# Designing a nanobody against a Bacteroidota flavodoxin-like protein

The target is a flavodoxin-like domain-containing protein from Bacteroidota.

Target sequence: MKRALVLFHSRTGTTATYGEEIAGELIQNGVDARALPLYKASNSELADADTLFIGCWTSGLLFFMQHPEKDFINYLDKISDLSNKKIVLFTTYKILTGSMFRSMSRHLPGTPEISRVRMRSRTGRLSKDDKGRIHILAAL

Starting nanobody, numbered sequentially along the chain: EVKLVESGGGLVQPGGSLRLSCAASGSNSGMYEMGWYRQTPGKQRDLVADIMRDGDTDYGDSVKGRFTISRDNTKNTVYLQMNSLKPEDTAVYYCYGEDLAAKKYWGQGTQVTVSS

In silico complex, binder last:
Amino acid sequence: MKRALVLFHSRTGTTATYGEEIAGELIQNGVDARALPLYKASNSELADADTLFIGCWTSGLLFFMQHPEKDFINYLDKISDLSNKKIVLFTTYKILTGSMFRSMSRHLPGTPEISRVRMRSRTGRLSKDDKGRIHILAAL
Amino acid sequence: EVKLVESGGGLVQPGGSLRLSCAASGSNSGMYEMGWYRQTPGKQRDLVADIMRDGDTDYGDSVKGRFTISRDNTKNTVYLQMNSLKPEDTAVYYCYGEDLAAKKYWGQGTQVTVSS
């Protein structure tokens, strides 16, 4: 992994914090990484990255219908050709992730959500195991 | 080579309980995430429950409050306690594991049938 963009859609800041933590850990591992809101990513920045981390906060009712927010889906649909990029999905959640990863994956090329690299956090902070994962992924 | 070995499936009446177990063995048996997915014929595998090494859990919408996942890191084993079973819980249940490198491992599947 040489260049990564960490793209987030955040309502209360928790997903933004998680995205910033991911980018910071990637930088600590020698990756040219940057975190920014999905809507601020330029086409040239997207073209330059070999890896995209894409994340959204969970939206929906307390017990069911956990899903990505509508503006996030619209921005995902506007991203051109992703076929040559590694994609890591992330979300922040309080109760359940629900259908977050399936719904995100529906708007991305390739494999079902179950086959993707996925990260989740209740707090927006990296766990010790999250840091270990980023260390390994950065070397690939 | 990591191997996932499942046990505990079977036939049970509605309202009954089952306990599934899955042990990870091999040189890289410390899993980032372990859990259970289930599948009915012609459908994708759906999350039932998963648990991180630090004990953080996630559940499918339809099983929350009825199923409890737990993990013994010293045995590299995950357990699923399934209470208040319903006919719609009938499926093949697959143990799932994911290492830090995001490599994914699946058990052979065990049939759970809830029928009177």

All structures and binding effects here are computed predictions, not experimental measurements.

## 1. Y32→M and L100→F

The nanobody's Y32, in CDR1, rests against target D129 and R133 and hydrogen-bonds to D130. Its L100, in CDR3, lies against D129, R133 and I136, with a backbone hydrogen bond to R133.

For this pair of swaps, predicted binding is much lower, and no reliable docked structure emerges. Methionine lacks tyrosine's hydroxyl and phenylalanine is bulkier than leucine, so either could be responsible. The starting sequence remains the working design.

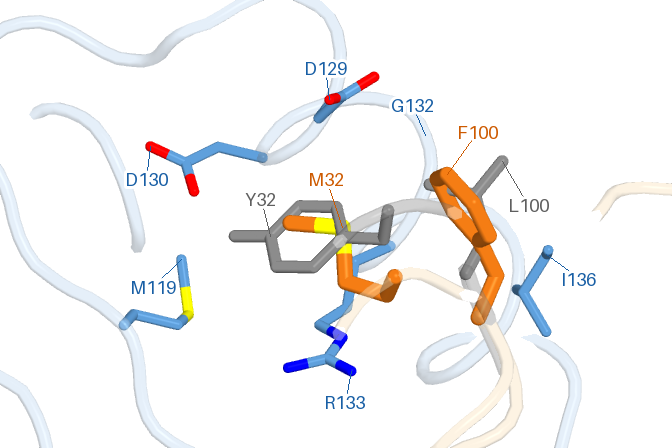
L100→F and Y32→M near target D129, D130, R133 and I136, with old side chains in gray, new ones in orange and target residues in blue. Here and below, any dashes link polar atoms that lie close in one sampled model; some don't hold up in repeat predictions, and the text doesn't count them.

## 2. D50→E

In CDR2, D50 forms a salt bridge with the target's R120.

Our calculations indicate that the swap strongly disfavors complex formation, leaving the nanobody's placement uncertain. Glutamate keeps the charge but is one carbon longer, which suggests that the acid's reach matters here.

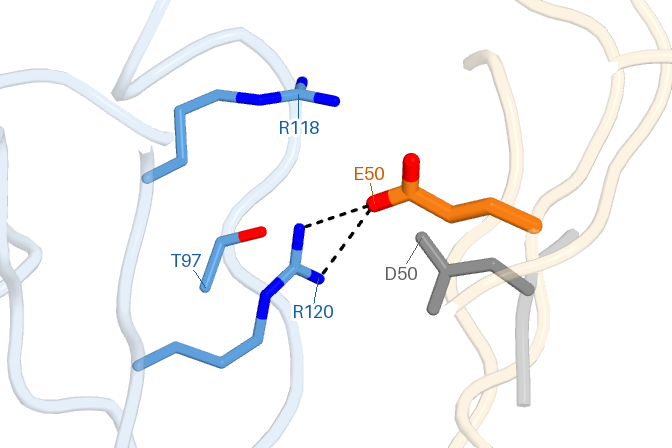
D50→E beside target T97, R118 and R120.

## 3. Y32→D and K104→E

Y32 contacts target D129, D130 and R133. CDR3's K104 leans on target I114 and S115 and hydrogen-bonds to the backbone of R116, while sitting near the similarly charged R118.

This variant is predicted to bind far less strongly than the working design, with no clear binding mode. Glutamate might relieve repulsion from R118, but cannot donate lysine's hydrogen bond. Aspartate, meanwhile, would replace a ring with a negative charge beside the target's acidic patch.

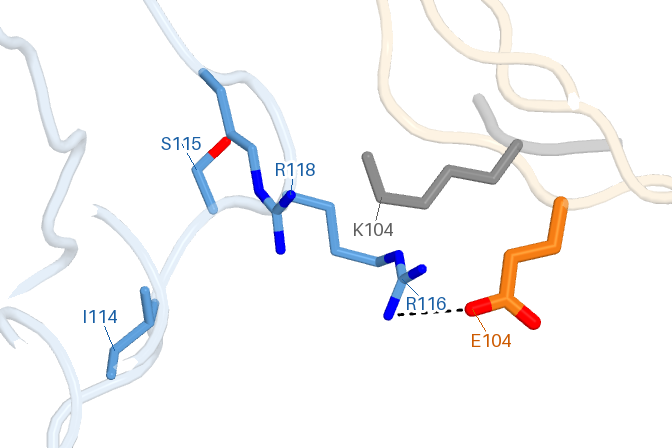
K104→E beside target I114, S115, R116 and R118.

## 4. E33→F

CDR1's E33 only grazes the target's R118 and R120.

For E33→F, predicted binding is higher, and this variant becomes the working design. The new ring rests against R120. Elsewhere, nanobody D58 gains a salt bridge to R120, and L100 reaches target G132. An acid might look like the natural partner for these arginines, but E33 made little contact. Arginine also offers a flat charged group and an aliphatic stem, which probably suit an aromatic neighbor.

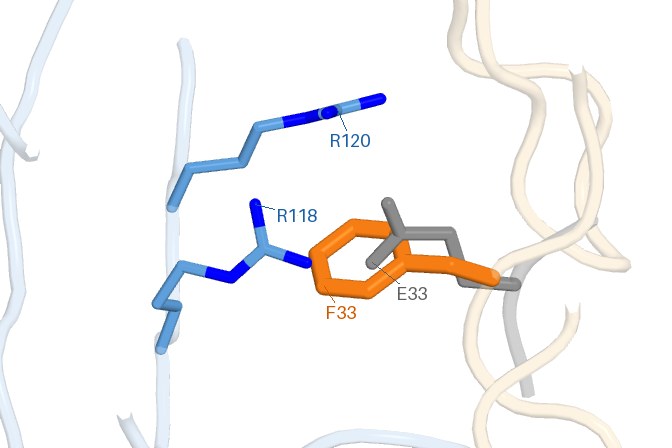
E33→F beside target R118 and R120.

## 5. D50→W and Y96→S

The nanobody's D50 pairs with target R120, and Y96, at the base of CDR3, hydrogen-bonds to target R118.

The calculations indicate that these swaps heavily disfavor the complex, and they yield no dependable structure for it. Tryptophan removes the charge and adds bulk, while serine's hydroxyl is probably too close to the backbone to stand in for tyrosine's. We keep the E33→F design.

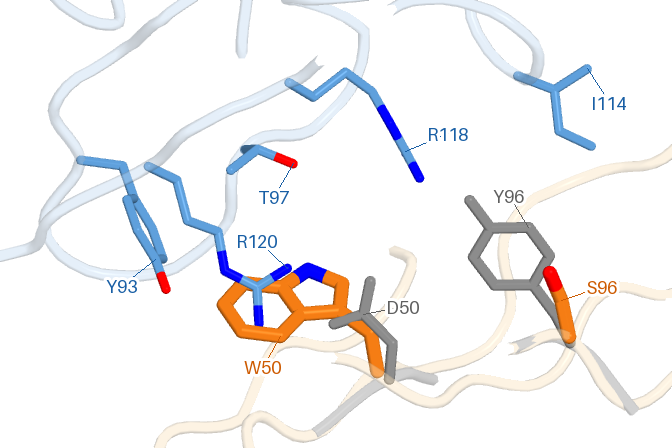
D50→W and Y96→S overlaid on the earlier pose, near target R118 and R120.

## 6. L100→E

The nanobody's L100 now nestles against target D129, G132, R133 and I136.

In the model, this variant seems to bind much less strongly than the working design, and its position is unresolved. Although R133 is nearby, a carboxylate would also face D129 and the nonpolar I136. This patch of helix probably prefers a hydrophobic side chain.

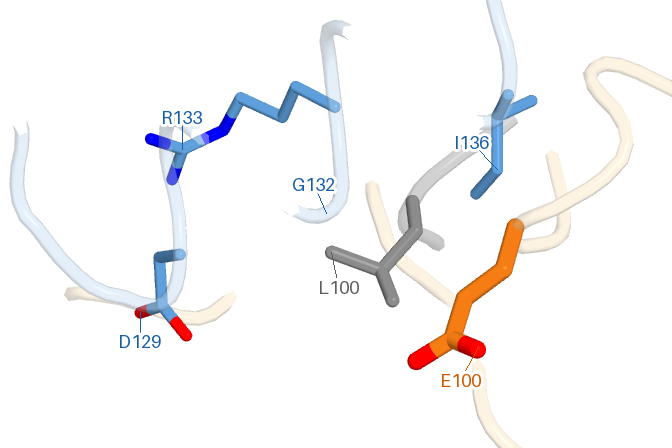
L100→E among target D129, G132, R133 and I136.

## 7. F33→A and A102→L

The nanobody's F33 lies on target R120, and CDR3's A102 touches target V117.

For these swaps, predicted binding is far lower. The nanobody docks differently, with A33 against target R116 and V117, and L102 against S115, V117 and L137. Losing the ring or crowding position 102 could each drive the shift. The new contacts evidently do not compensate, and the working design stays.

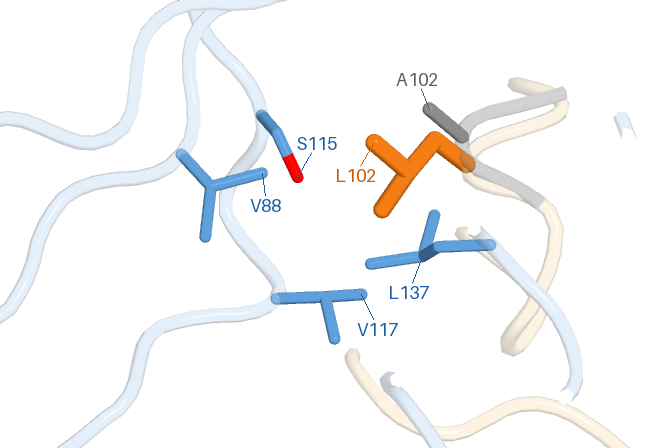
A102→L near target S115, V117 and L137, with the old binder overlaid on the new pose.

## 8. L100→G

L100 meets the target's D129–I136 stretch with its side chain and hydrogen-bonds to R133 through its backbone.

Our calculations indicate that glycine strongly disfavors association, with no convincing arrangement of the two proteins. It could still make the backbone bond in principle, but it offers no side chain and may loosen the loop. As with L100→E, the likely loss is leucine's nonpolar contact.

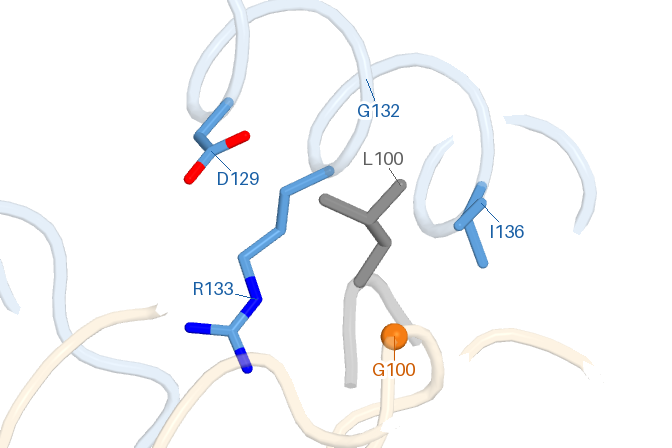
L100→G among target D129, G132, R133 and I136.

## 9. F33→Y and D58→N

F33 sits against target R120. CDR2's D58 touches target T97 and R120, hydrogen-bonding to T97's side chain and backbone and forming a salt bridge with R120.

This variant is expected to bind far more weakly than the working design, and the model cannot place it with confidence. Both swaps look conservative, but asparagine gives up the charge and tyrosine adds a hydroxyl that needs room. Their effects cannot be separated here.

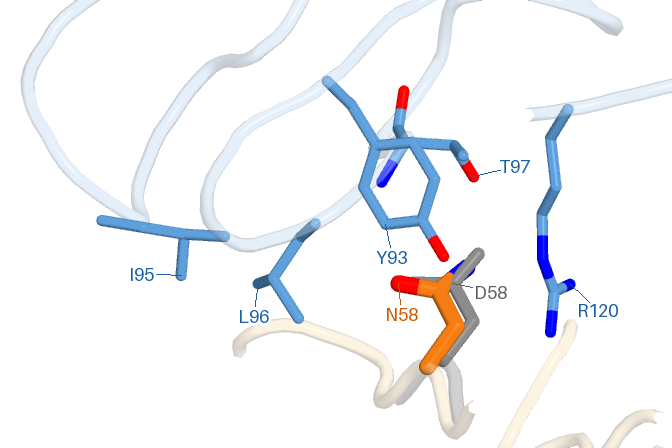
D58→N overlaid on the earlier pose, near target L96, T97 and R120.

## 10. Y32→D and A102→I

The nanobody's Y32 engages target D129, D130 and R133, while its small A102 sits against V117.

For this combination, predicted binding is much lower, with no trustworthy docking. Aspartate may again be repelled by D129 and D130, and branched isoleucine may not fit where alanine does. Y32→D has appeared only alongside other swaps, so its own cost is unknown.

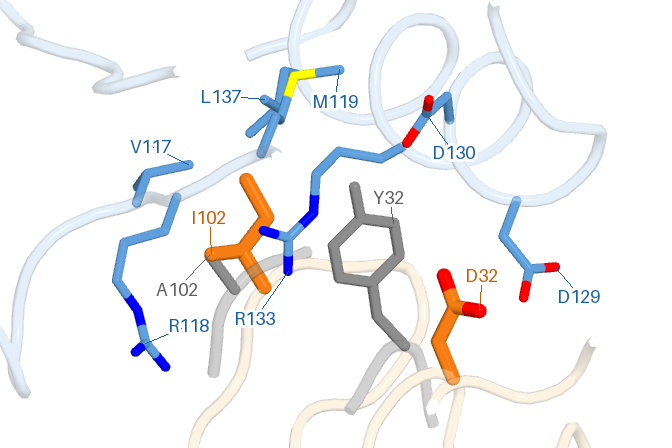
Y32→D and A102→I overlaid on the earlier pose, near target V117, D129, D130 and R133.

## 11. D58→N and K104→L

D58 links the nanobody to target T97 and R120. K104 lies along target I114 and S115 and hydrogen-bonds to the R116 backbone.

The calculations indicate that this pair greatly disfavors complex formation, and the binding mode is ill defined. Leucine could mimic lysine's nonpolar stem but not its amine, and asparagine cannot form a salt bridge. Either loss might matter.

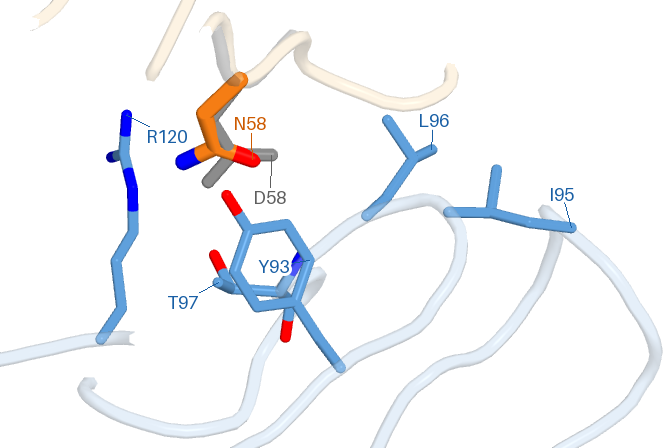
D58→N overlaid on the earlier pose, near target L96, T97 and R120.

## 12. R53→Q and Y96→F

CDR2's R53 rests on target D129 and forms a salt bridge with it. The nanobody's Y96 hydrogen-bonds to target R118.

The variant seems, by prediction, to bind much less strongly than the working design, without a settled orientation. Glutamine removes a positive charge and phenylalanine removes a hydroxyl. One or both of those polar links probably help to position the nanobody.

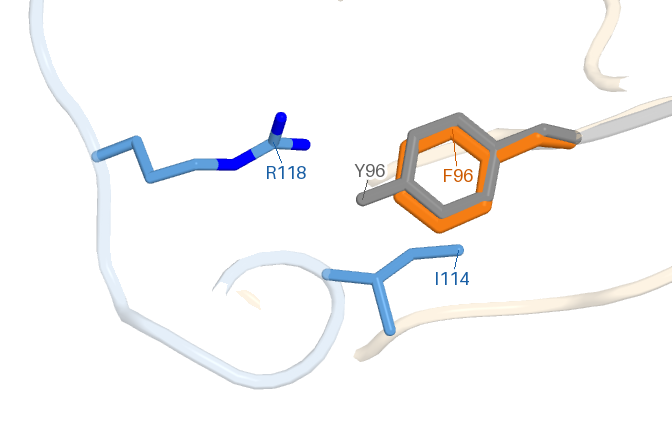
Y96→F overlaid on the earlier pose, near target I114 and R118.

## 13. D56→Y

In CDR2, D56 forms salt bridges with target R120 and R122 and hydrogen-bonds to Y93.

For D56→Y, predicted binding is far lower, and no credible complex appears. A ring helped beside R120 at position 33, but there it replaced an acid that was hardly engaged. This acid is well connected, and its charge and small size are probably hard to replace.

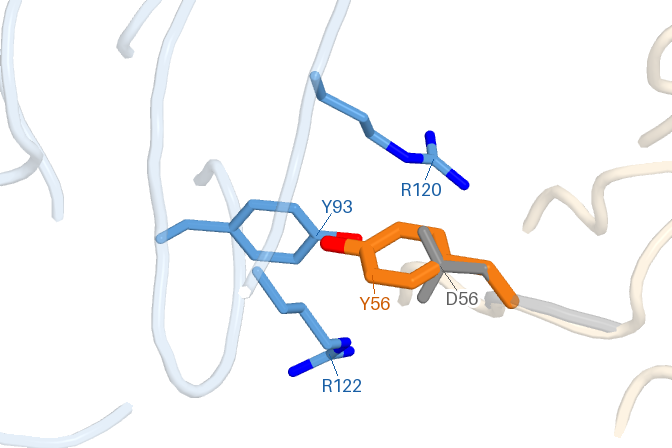
D56→Y overlaid on the earlier pose, near target Y93, R120 and R122.

## 14. Y32→W and D99→W

Y32 contacts target D129, D130 and R133, and CDR3's D99 hydrogen-bonds to R133 through its backbone.

Our calculations indicate that the tryptophans strongly disfavor the complex, whose geometry becomes uncertain. Both add bulk near the same target helix, and position 32 loses its hydroxyl. Crowding or a reshaped loop is plausible, though neither swap can be singled out.

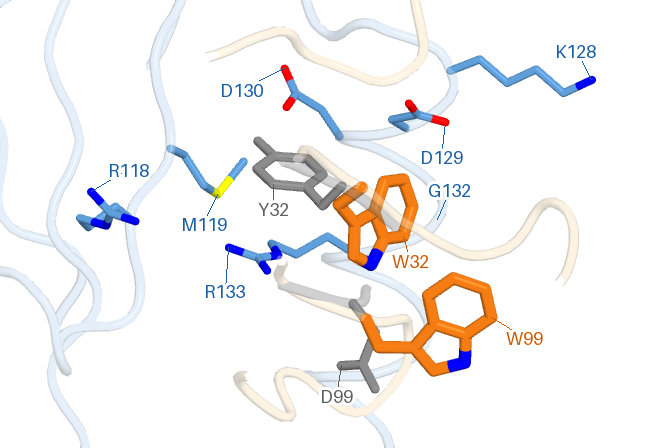
Y32→W and D99→W overlaid on the earlier pose, near target D129, D130 and R133.

## 15. D50→Y

The nanobody's D50 is salt-bridged to target R120.

This variant is modeled as binding far less strongly than the working design, with no well-supported placement. Glutamate and tyrosine have each fared badly here alone, as has tryptophan in a pair. All are larger than aspartate, suggesting that the site needs a short acid.

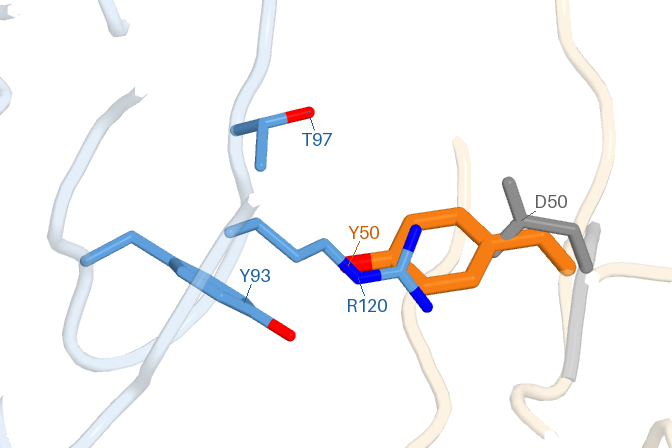
D50→Y overlaid on the earlier pose, near target Y93, T97 and R120.

## 16. T57→M and Y59→M

In CDR2, T57 makes a backbone hydrogen bond to target R122, and Y59 just brushes target L96.

For the methionine pair, predicted binding is higher, so both swaps join F33 in the working design. M57 keeps the bond to R122 and adds a backbone hydrogen bond to target Y93. M59 settles against L96, while nanobody D58 loses its close packing with R120 but keeps the salt bridge. Flexible methionine may fit the exposed leucine better, and the loop may shift slightly. Neither swap can take sole credit.

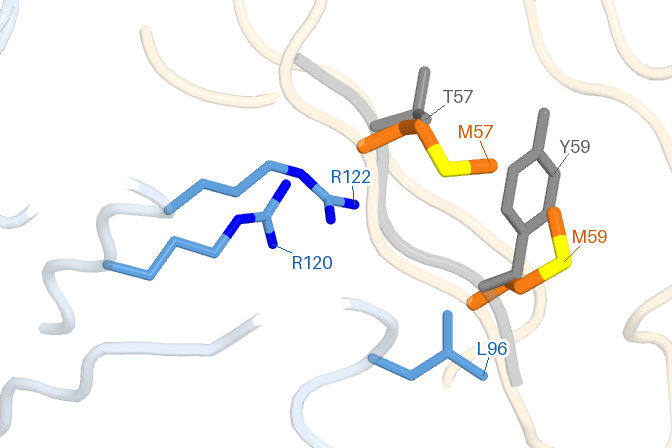
T57→M and Y59→M near target L96, R120 and R122.

## 17. F33→E and M59→Y

The nanobody's F33 now lies against both target R118 and R120, and M59 against L96. These swaps restore the starting residues while keeping M57.

The calculations indicate that the reversal strongly disfavors complex formation. E33 and Y59 make only glancing contact with those partners. Nanobody M52 gains contact with R120, but L100 loses G132. M57 alone apparently cannot sustain the gains, so the working design keeps F33 and M59.

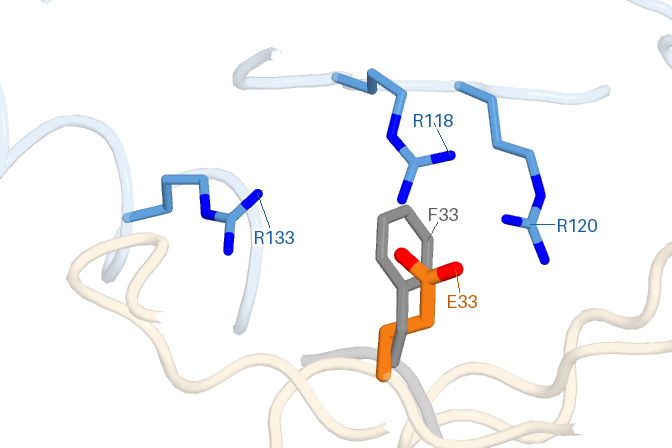
F33→E beside target R118, R120 and R133.

## 18. D58→F

The nanobody's D58 rests on target T97, hydrogen-bonds to its side chain and backbone, and pairs with R120.

This variant is predicted to bind less strongly than the working design, though the drop is milder than in the other setbacks. F58 lies across target L96, T97 and G98. Nanobody M52 picks up contact with R120, and K104 no longer sits close to R118's like charge. These changes probably repay only part of the lost hydrogen bonds and salt bridge, and D58 stays.

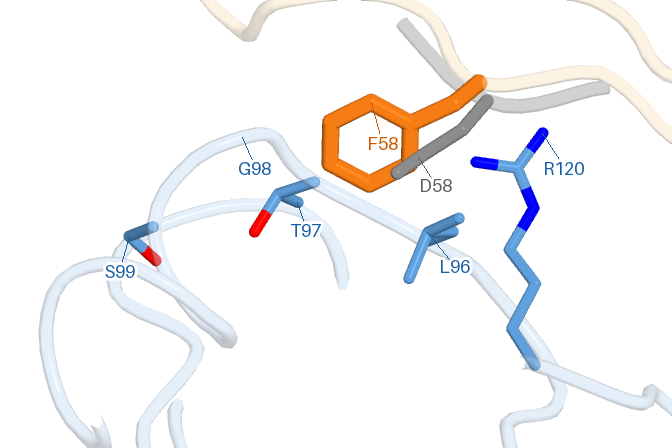
D58→F near target L96, T97, G98 and R120.

## What this target wants

The best design carries E33→F, T57→M and Y59→M. It is predicted to bind far better than the starting nanobody, with moderate confidence in the modeled interface.

Final sequence: EVKLVESGGGLVQPGGSLRLSCAASGSNSGMYFMGWYRQTPGKQRDLVADIMRDGDMDMGDSVKGRFTISRDNTKNTVYLQMNSLKPEDTAVYYCYGEDLAAKKYWGQGTQVTVSS

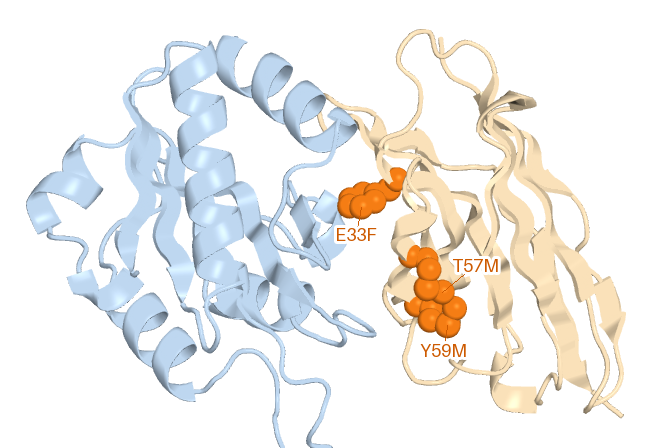
The final complex, with the target in pale blue, the nanobody in pale orange and side chains that differ from the start as orange spheres.

The predictions favor short acids facing the target's arginine-rich strand and the loop after it: nanobody D50 and D58 at R120, and D56 at R122. They also favor nonpolar contact at particular spots, with F33 against target R118 and R120, and L100 against the helix bearing R133 and I136. The M57 and M59 pair is favored beside target Y93 and L96.

Other nanobody contacts look worth preserving, though they were changed only in pairs or left untested. Y32 and R53 supply hydrogen bonding and positive charge to target D130 and D129. Y96 and E98 engage R118, with E98 and the D99 backbone also holding R133. A small A102 meets V117, and K104 reaches the R116 backbone. From the framework, Y37 and W106 cover target I114, and D46 pairs with R102.

The predictions argue against enlarging D50, trading the well-connected CDR2 acids for rings, or putting an acid or glycine at position 100. The gains came at side chains that made little contact, while every variant that replaced an established side-chain contact was predicted to bind more weakly.